# Binding a cupin along its strand edge and neighbouring surface

A lysine on an exposed strand marked this site on a cupin domain-containing protein from Bacillaceae. Its backbone offered hydrogen bonds to a partner strand, while its long side chain offered a surface to lean against.

The target sequence was: MIDDDGNYLVYSVFPFHPEKKFEIFTVDLKPGVSHISEKHIGEEYVLIQRGILTLDVQGEKFELNTDETIKFNANSEHIYINSSDELVRFYIIISYPD

The starting design, an 85-residue minibinder, was: MSEKALEYFEKLSDEDKQMFIAQVIAAAFSFIDDENPPPVYRYNINDPDDREEIIEILEEVLEKYEFDEENEELLKLALKFLKER

Computed backbone of the complex, before any changes:
Amino acid sequence: MIDDDGNYLVYSVFPFHPEKKFEIFTVDLKPGVSHISEKHIGEEYVLIQRGILTLDVQGEKFELNTDETIKFNANSEHIYINSSDELVRFYIIISYPD
Amino acid sequence: MSEKALEYFEKLSDEDKQMFIAQVIAAAFSFIDDENPPPVYRYNINDPDDREEIIEILEEVLEKYEFDEENEELLKLALKFLKER
């Protein structure tokens, strides 16, 4: 469960199916902070708006720079890591299966 | 979408356009049936090679599947944005 607060959720305006839903989160992660996300169903997209994020997916680390997007299966533990001296801001889009 | 919706999109900031495009890409990927979980993919829509790959994916989705007019218009808008960038 992600305990990130203070940002508005942006709902998708692109409905393919009545049962398909997207959740969109904005996240600010302070320097030196790591946040462990519990696994959940669906595909997750992380889009870096500002700064550098390290994403750990089951032990494999990916360094993501501003404007990069990564898509991965969220049905595994993943960790958002800010090892830098600056704030990292990113968007999370979760696409749920039927 | 109408001509006014397209005009509204073009007034969006680069960040808001990227978010819109990310949503369109996510929706297109959710439509493709894959028996295995997709591998980890990285892309940057400001990278020409990544844009070309994404354009090919979106075009394939448009060719293979039928959408209502609104969803088709959104997919075509994303394609136009990527091709003109």

All structures, and all verdicts on whether a change helped, harmed or preserved binding, were computed rather than measured.

That lysine was target K71. In the starting model, binder Y41 and Y43 formed part of a short strand that paired with the backbone of target K71 and T69. Binder helix 2 lay across a largely hydrophobic surface that included target F22, I24, Y45, Y91 and I93, while helix 4 reached the target loop carrying F14, P15 and F16. Each new design was made from the best one so far, called the parent, and compared with it. Changes always refer to binder residues.

## The paired strand and the helices around it

Design 1 combined F31M in helix 2 with Y43R in the strand, and was predicted to weaken binding greatly. In the parent, binder F31 had rested against target H17, and binder Y43 had both paired with and leaned on target T69. The variant could not be placed reliably on the target. Losing two aromatic rings may have cost packing, but the effects of the two changes could not be separated.

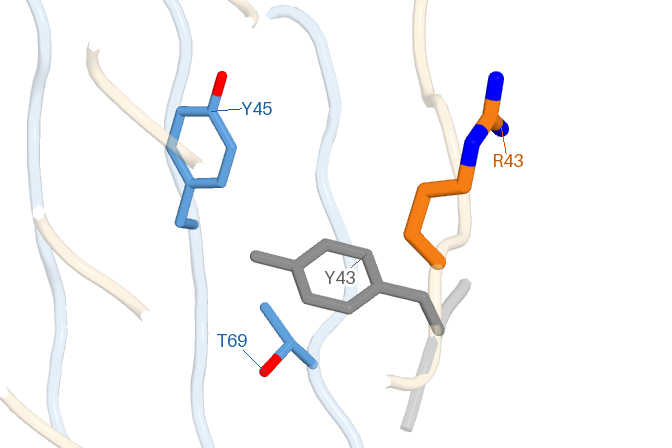
Y43R is laid onto the parent's pose, with the old side chain in gray, the new one in orange and target Y45 and T69 in blue. Dashes in these pictures mark polar contacts in a single prediction; a bond that most other predictions lack is treated as absent in the text.

Design 2, carrying Q18A, V40D and Y43H, was far inferior by the score. Binder Q18 in helix 2 had only grazed target L47 and D67, whereas V40, in the loop before the binder's strand, had nestled against target F62 and I70. No dependable pose emerged. A carboxylate between those hydrophobic side chains was a plausible liability, although the tyrosine beside target T69 had also been replaced.

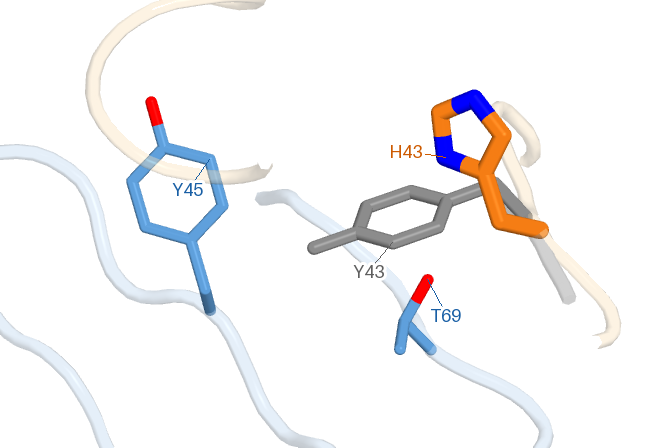
Y43H is shown beside target Y45 and T69.

In design 3, the single strand change Y41F was predicted to boost binding. The phenylalanine kept both the backbone hydrogen bonding and the packing that the tyrosine had made with target K71. The hydroxyl therefore seemed dispensable, but the contacts did not explain the gain. Y41F was carried forward.

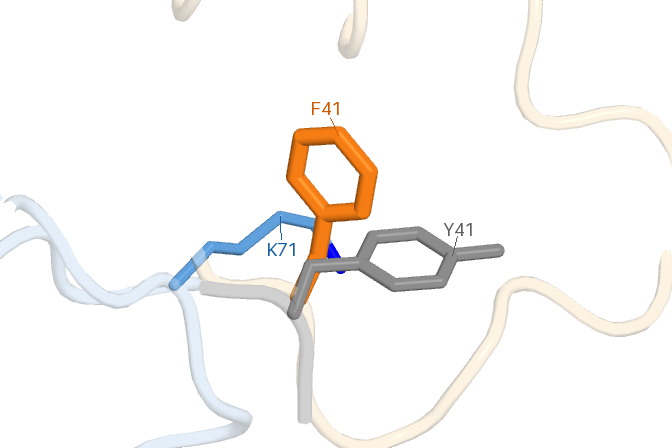
Y41F is shown next to target K71.

Design 4 paired A27S with R42N and was predicted to diminish binding sharply. Binder A27 in helix 2 had sat among target F14, F16 and F22. Binder R42 in the strand had hydrogen-bonded to the backbone of target E63, formed a salt bridge with target E68 and touched target I70. The new pose was uncertain. Serine might have been too polar for the aromatic cluster, or asparagine a poor substitute for the long arginine.

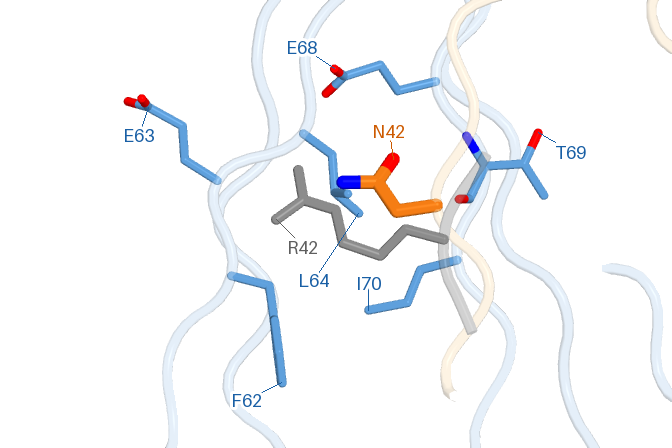
R42N is shown with target F62, E63, L64, E68, T69 and I70.

Q18T, Y43M and N71W together made design 5, which was much inferior by the score. These changes altered a light contact with target L47 and D67, the strand residue against target T69, and a helix 4 residue against target P15 and F16. Tryptophan may have crowded that target loop, but without a trustworthy model of the complex no single change could be blamed.

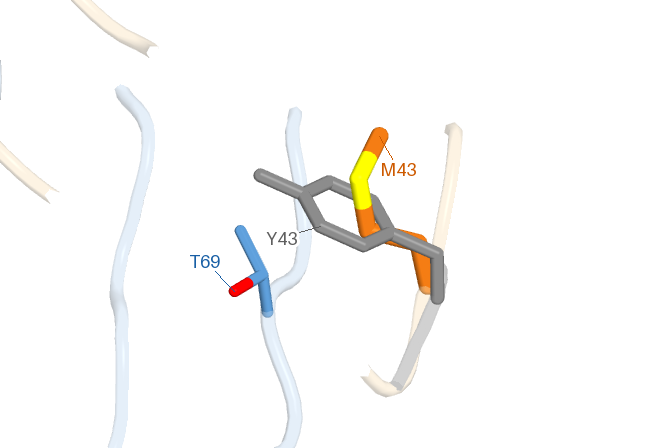
Y43M is shown alongside target T69.

Design 6 introduced Y8F in helix 1, and predicted binding stayed about the same. Neither ring made a lasting contact with the target, which fitted the indifference to the hydroxyl. The parent was retained.

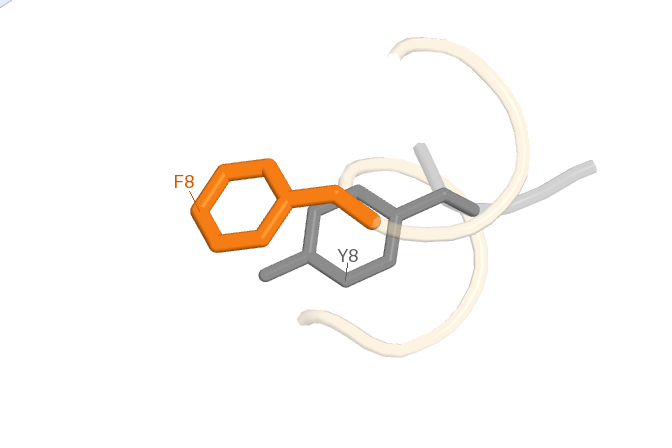
Y8F is shown with no target residue near enough to be drawn.

For design 7, Q23Y, S30T and Y43F were predicted to weaken binding severely. In helix 2, binder Q23 had lain against target V13 and I24, and binder S30 had brushed target K20 and S95. The variant had no reliable placement. Because phenylalanine preserved the ring at binder position 43, the bulkier tyrosine at 23 was a reasonable suspect, though neither of the other changes could be cleared.

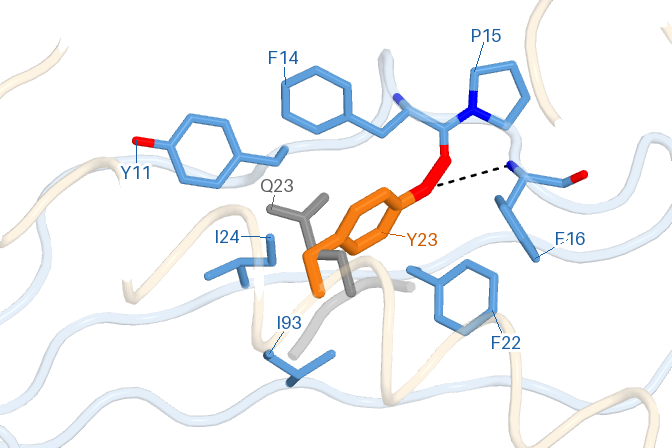
Q23Y is shown among target Y11, F14, P15, F16, F22, I24 and I93.

## Helix 2 and the loop before the strand

Design 8 brought together A5L, Q18K and F29Y, and was predicted to strengthen binding. Where glutamine had only skimmed the surface, binder K18 now lay against target D67 and formed a salt bridge with it. Position 5 in binder helix 1 still had no stable contact, and binder Y29 merely grazed target Y45, whereas the phenylalanine had packed against target Y45 and K71. Elsewhere, binder D16 gained a hydrogen bond to target Y91, and binder V24 lost touch with target F14. The complementary charges offered the simplest explanation, but Q18K was never tested alone. All three changes were kept.

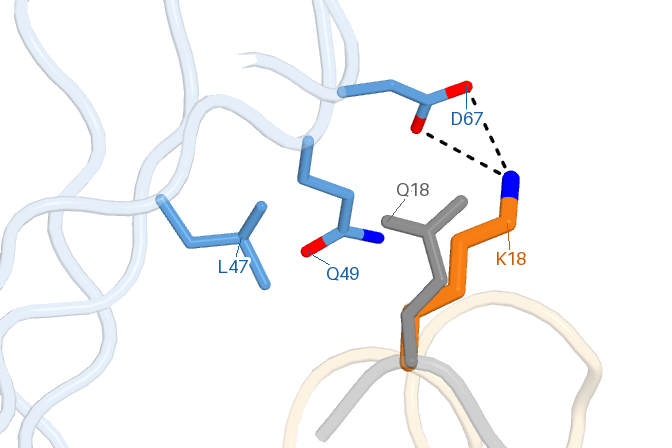
Q18K is shown with target L47, Q49 and D67.

With the loop changes V40I and F67M, design 9 was superior by the score. Isoleucine kept the valine's contacts with target F62 and I70 and also reached target V57, suggesting a fuller fit to this hydrophobic patch. Binder position 67 had no persistent contact before or after. Binder F20 and A27 gained packing against target V13 and F14, respectively, while binder D16 lost its hydrogen bond. Position 40 was the likelier contributor, though unproven, and both changes entered the parent.

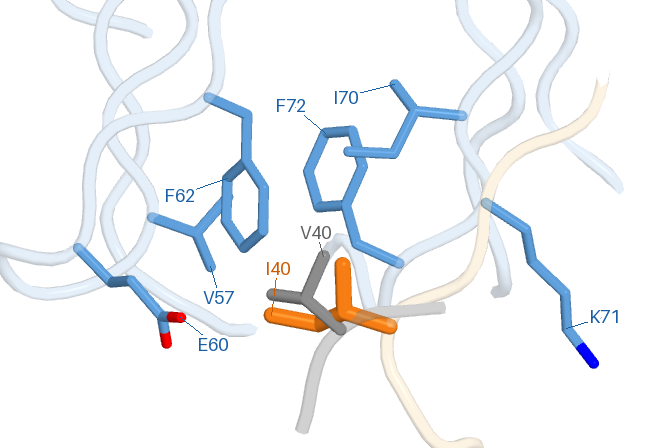
V40I is shown with target V57, E60, F62, I70, K71 and F72.

Design 10 made two changes in helix 2, M19L and A27M, which were predicted to boost binding. Binder M19 had touched target I24 and Y91, and the leucine now touched target V13, Y91 and I93. Methionine at binder position 27 kept target F22 but gave up the alanine's contacts with target F14 and F16. Helix 1 also became engaged: binder L5 met target P15, and binder Y8 leaned on target V13 and hydrogen-bonded to its backbone. The benefit may thus have come from broader repacking. Both changes were carried forward.

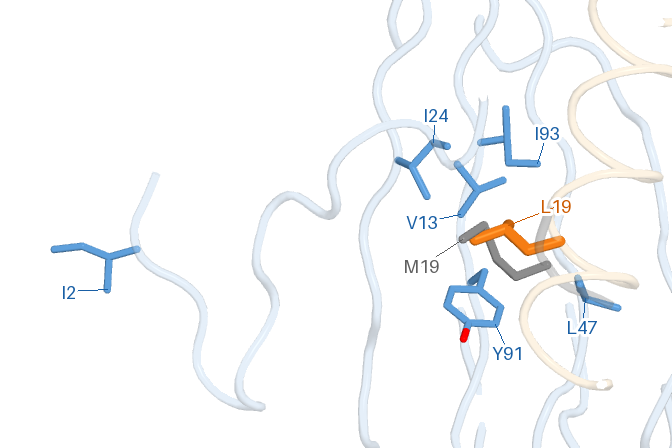
M19L is shown among target I2, V13, I24, L47, Y91 and I93.

Design 11 made three changes in helix 2, D16N, M27P and S30R, which were predicted to diminish binding greatly. Binder D16 had been at the fringe of target V13 and Y91, while binder M27 and S30 had contacted target F22 and K20, respectively. No credible pose was found. Proline could have distorted the helix, and arginine could have been repelled by target K20, but both explanations remained inferences.

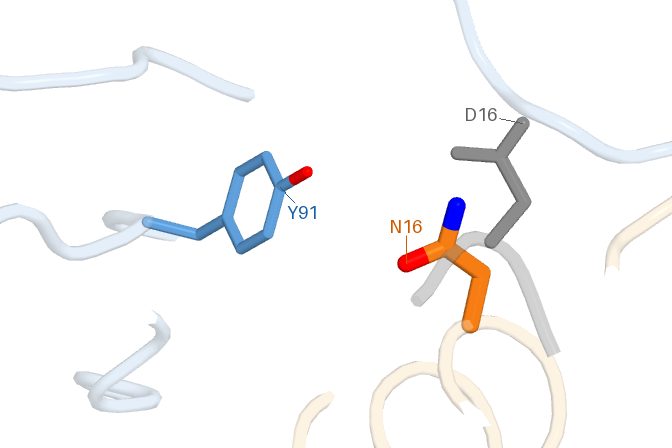
D16N is laid onto the parent's pose near target Y91.

I40L, the only change in design 12, was predicted to strengthen binding. In the parent's model the isoleucine touched target F62 and I70, whereas leucine reached target V57 and F72 as well. Since these isomers differ in branching, shape probably mattered more than size. Binder D33 also gained a salt bridge with target K71, although it came up against the like-charged target E43. This design became the parent.

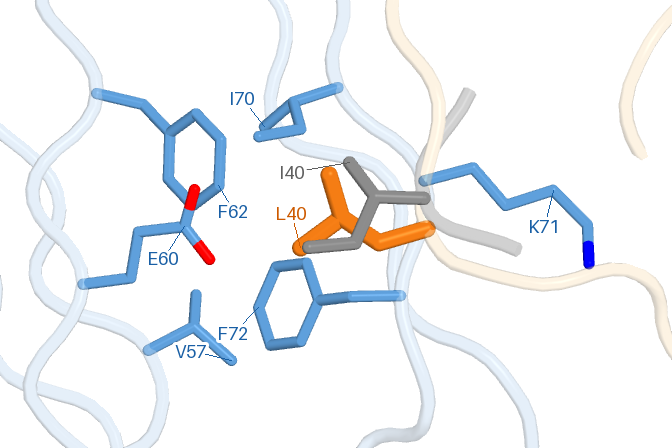
I40L is shown amid target V57, E60, F62, I70, K71 and F72.

## The target's aromatic loop and adjoining strands

Design 13 combined Y8F with F81Y and was about level with the parent by the score. Binder Y8 had hydrogen-bonded to the backbone of target V13 and lain against target V13 and P15, but F8 held no stable contact. Position 81 in binder helix 4 had none in either form, while binder R42 gained contacts with target F62 and L64. The tyrosine's interactions appeared either minor or compensated. Neither change was kept.

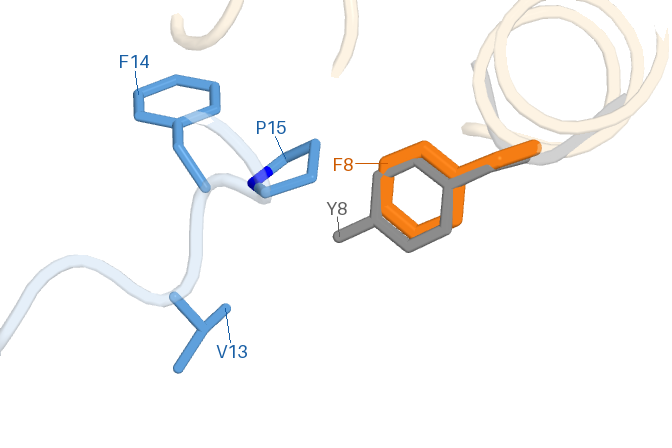
Y8F is shown near target V13, F14 and P15.

E15N and R42I, in design 14, left predicted binding essentially unchanged. Binder N15 in helix 2 settled against target Q49, which the glutamate had only brushed. Binder I42 lost the arginine's hydrogen bond to the backbone of target E63 but touched target F62, L64 and E68 as well as I70. Added packing may have offset the lost polar contact. The parent stayed in place.

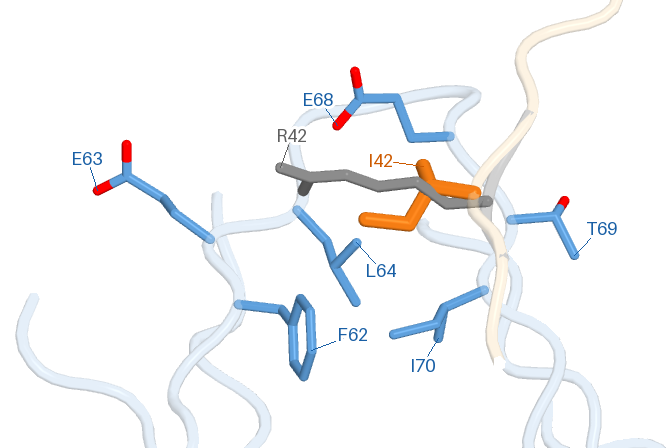
R42I is shown with target F62, E63, L64, E68, T69 and I70.

Design 15 carried F20Y in helix 2 and was inferior by the score. Both rings lay against target V13 and F14. Binder Q23 gained contact with target S12 and binder Y43 a hydrogen bond to target T69, while binder F31 and D33 parted from target K20 and E43, respectively. The hydroxyl may have suited its hydrophobic neighbours poorly, but these mixed shifts gave no clear cause. The change was dropped.

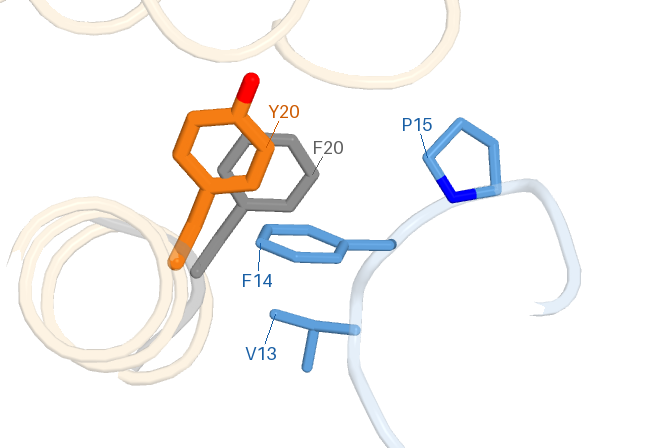
F20Y is shown beside target V13, F14 and P15.

In design 16, Y43R on its own was predicted to weaken binding. Arginine maintained the backbone pairing with target T69 but lost the tyrosine's packing against it. Several contacts shifted elsewhere: binder N44 lost target D67, for example, while binder R42 gained target L64. The result suggested that the side chain mattered even when strand pairing survived, and the parent kept its tyrosine.

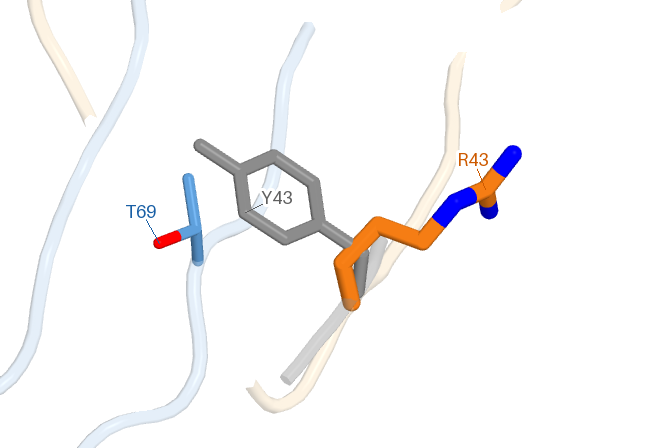
Y43R is shown next to target T69.

A26L in helix 2 gave design 17, which was predicted to diminish binding steeply. Leucine retained the alanine's contacts with target F22 and Y45 and added target S95. However, binder M27, Y29 and F31 lost their packing against target F22, K71 and K20, respectively. The larger side chain probably propped the helix away from the surface, gaining contact at its neighbours' expense. Alanine was retained.

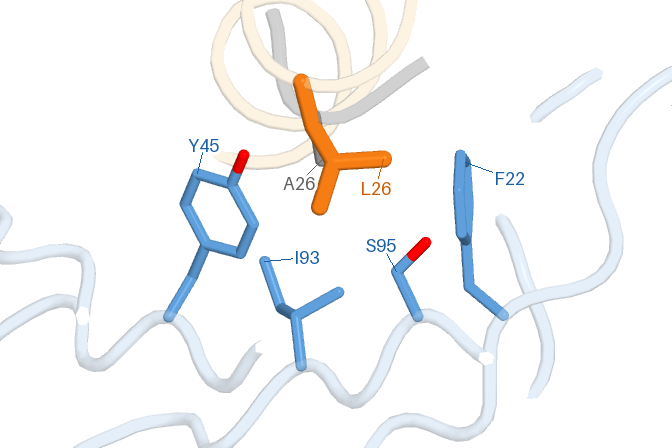
A26L is shown among target F22, Y45, I93 and S95.

Design 18 joined Y8F to F31A and was inferior by the score. Binder F8 lay against target V13, F14 and P15 without the tyrosine's hydrogen bond, and binder A31 no longer reached target K20. Binder D33 lost its salt bridge to target K71 and its contact with target E43, while the backbone of binder P38 gained a hydrogen bond to that lysine. As the other designs containing Y8F had been neutral, F31A was the likelier cause, though it was not isolated. Neither change was adopted.

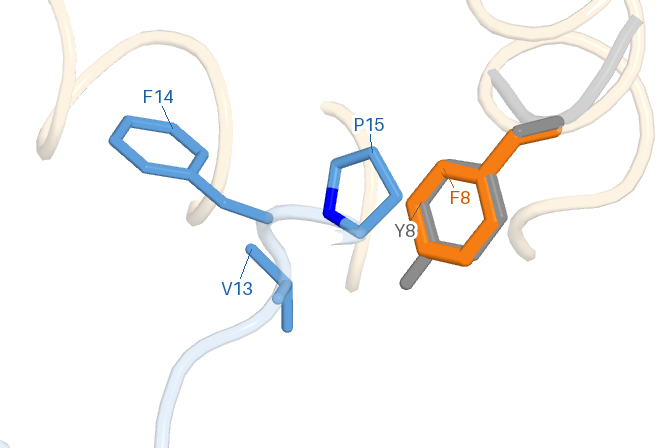
Y8F is shown with target V13, F14 and P15.

## The interface as a whole

Design 12 was the best overall and far superior to the starting design by the score. It carried A5L, Q18K, M19L, A27M, F29Y, V40L, Y41F and F67M, and its interface was modelled with confidence.

Its sequence was: MSEKLLEYFEKLSDEDKKLFIAQVIAMAYSFIDDENPPPLFRYNINDPDDREEIIEILEEVLEKYEMDEENEELLKLALKFLKER

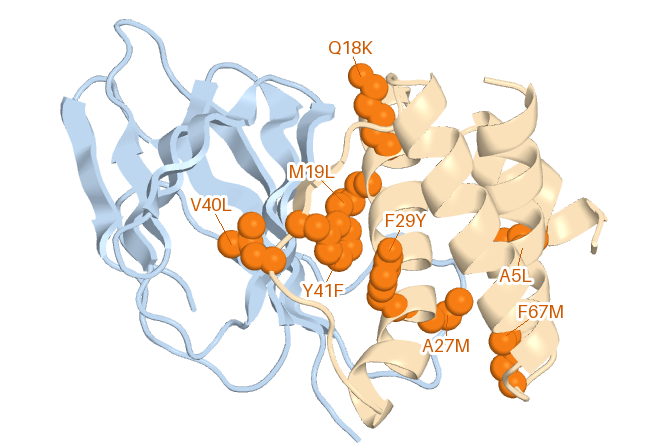
The whole final complex is shown with the target in pale blue, the binder in pale orange and the side chains that differ from the start as orange spheres.

The predictions favored a binder strand paired with target T69 and K71, with phenylalanine at binder position 41 and tyrosine at 43. Just before the strand, leucine at 40 best suited the patch of target V57, F62, I70 and F72. Binder position 42 appeared to accept either arginine or the hydrophobic isoleucine.

Along helix 2, the favored binder placed lysine at 18 opposite target D67, hydrophobic side chains at 19, 20 and 27, a small alanine at 26 and phenylalanine at 31. Support for positions 18, 19, 27 and 31 came only from combined changes.

The clearest things to avoid, each predicted to weaken binding alone, were leucine's bulk at binder position 26, a ring hydroxyl at 20 and arginine at 43. Combined changes also cast doubt on aspartate at 40, asparagine at 42, tyrosine at 23, and serine or proline at 27. Overall, the predictions favored hydrophobic side chains shaped to the target's patches, provided helix 2 could still lie close to the surface.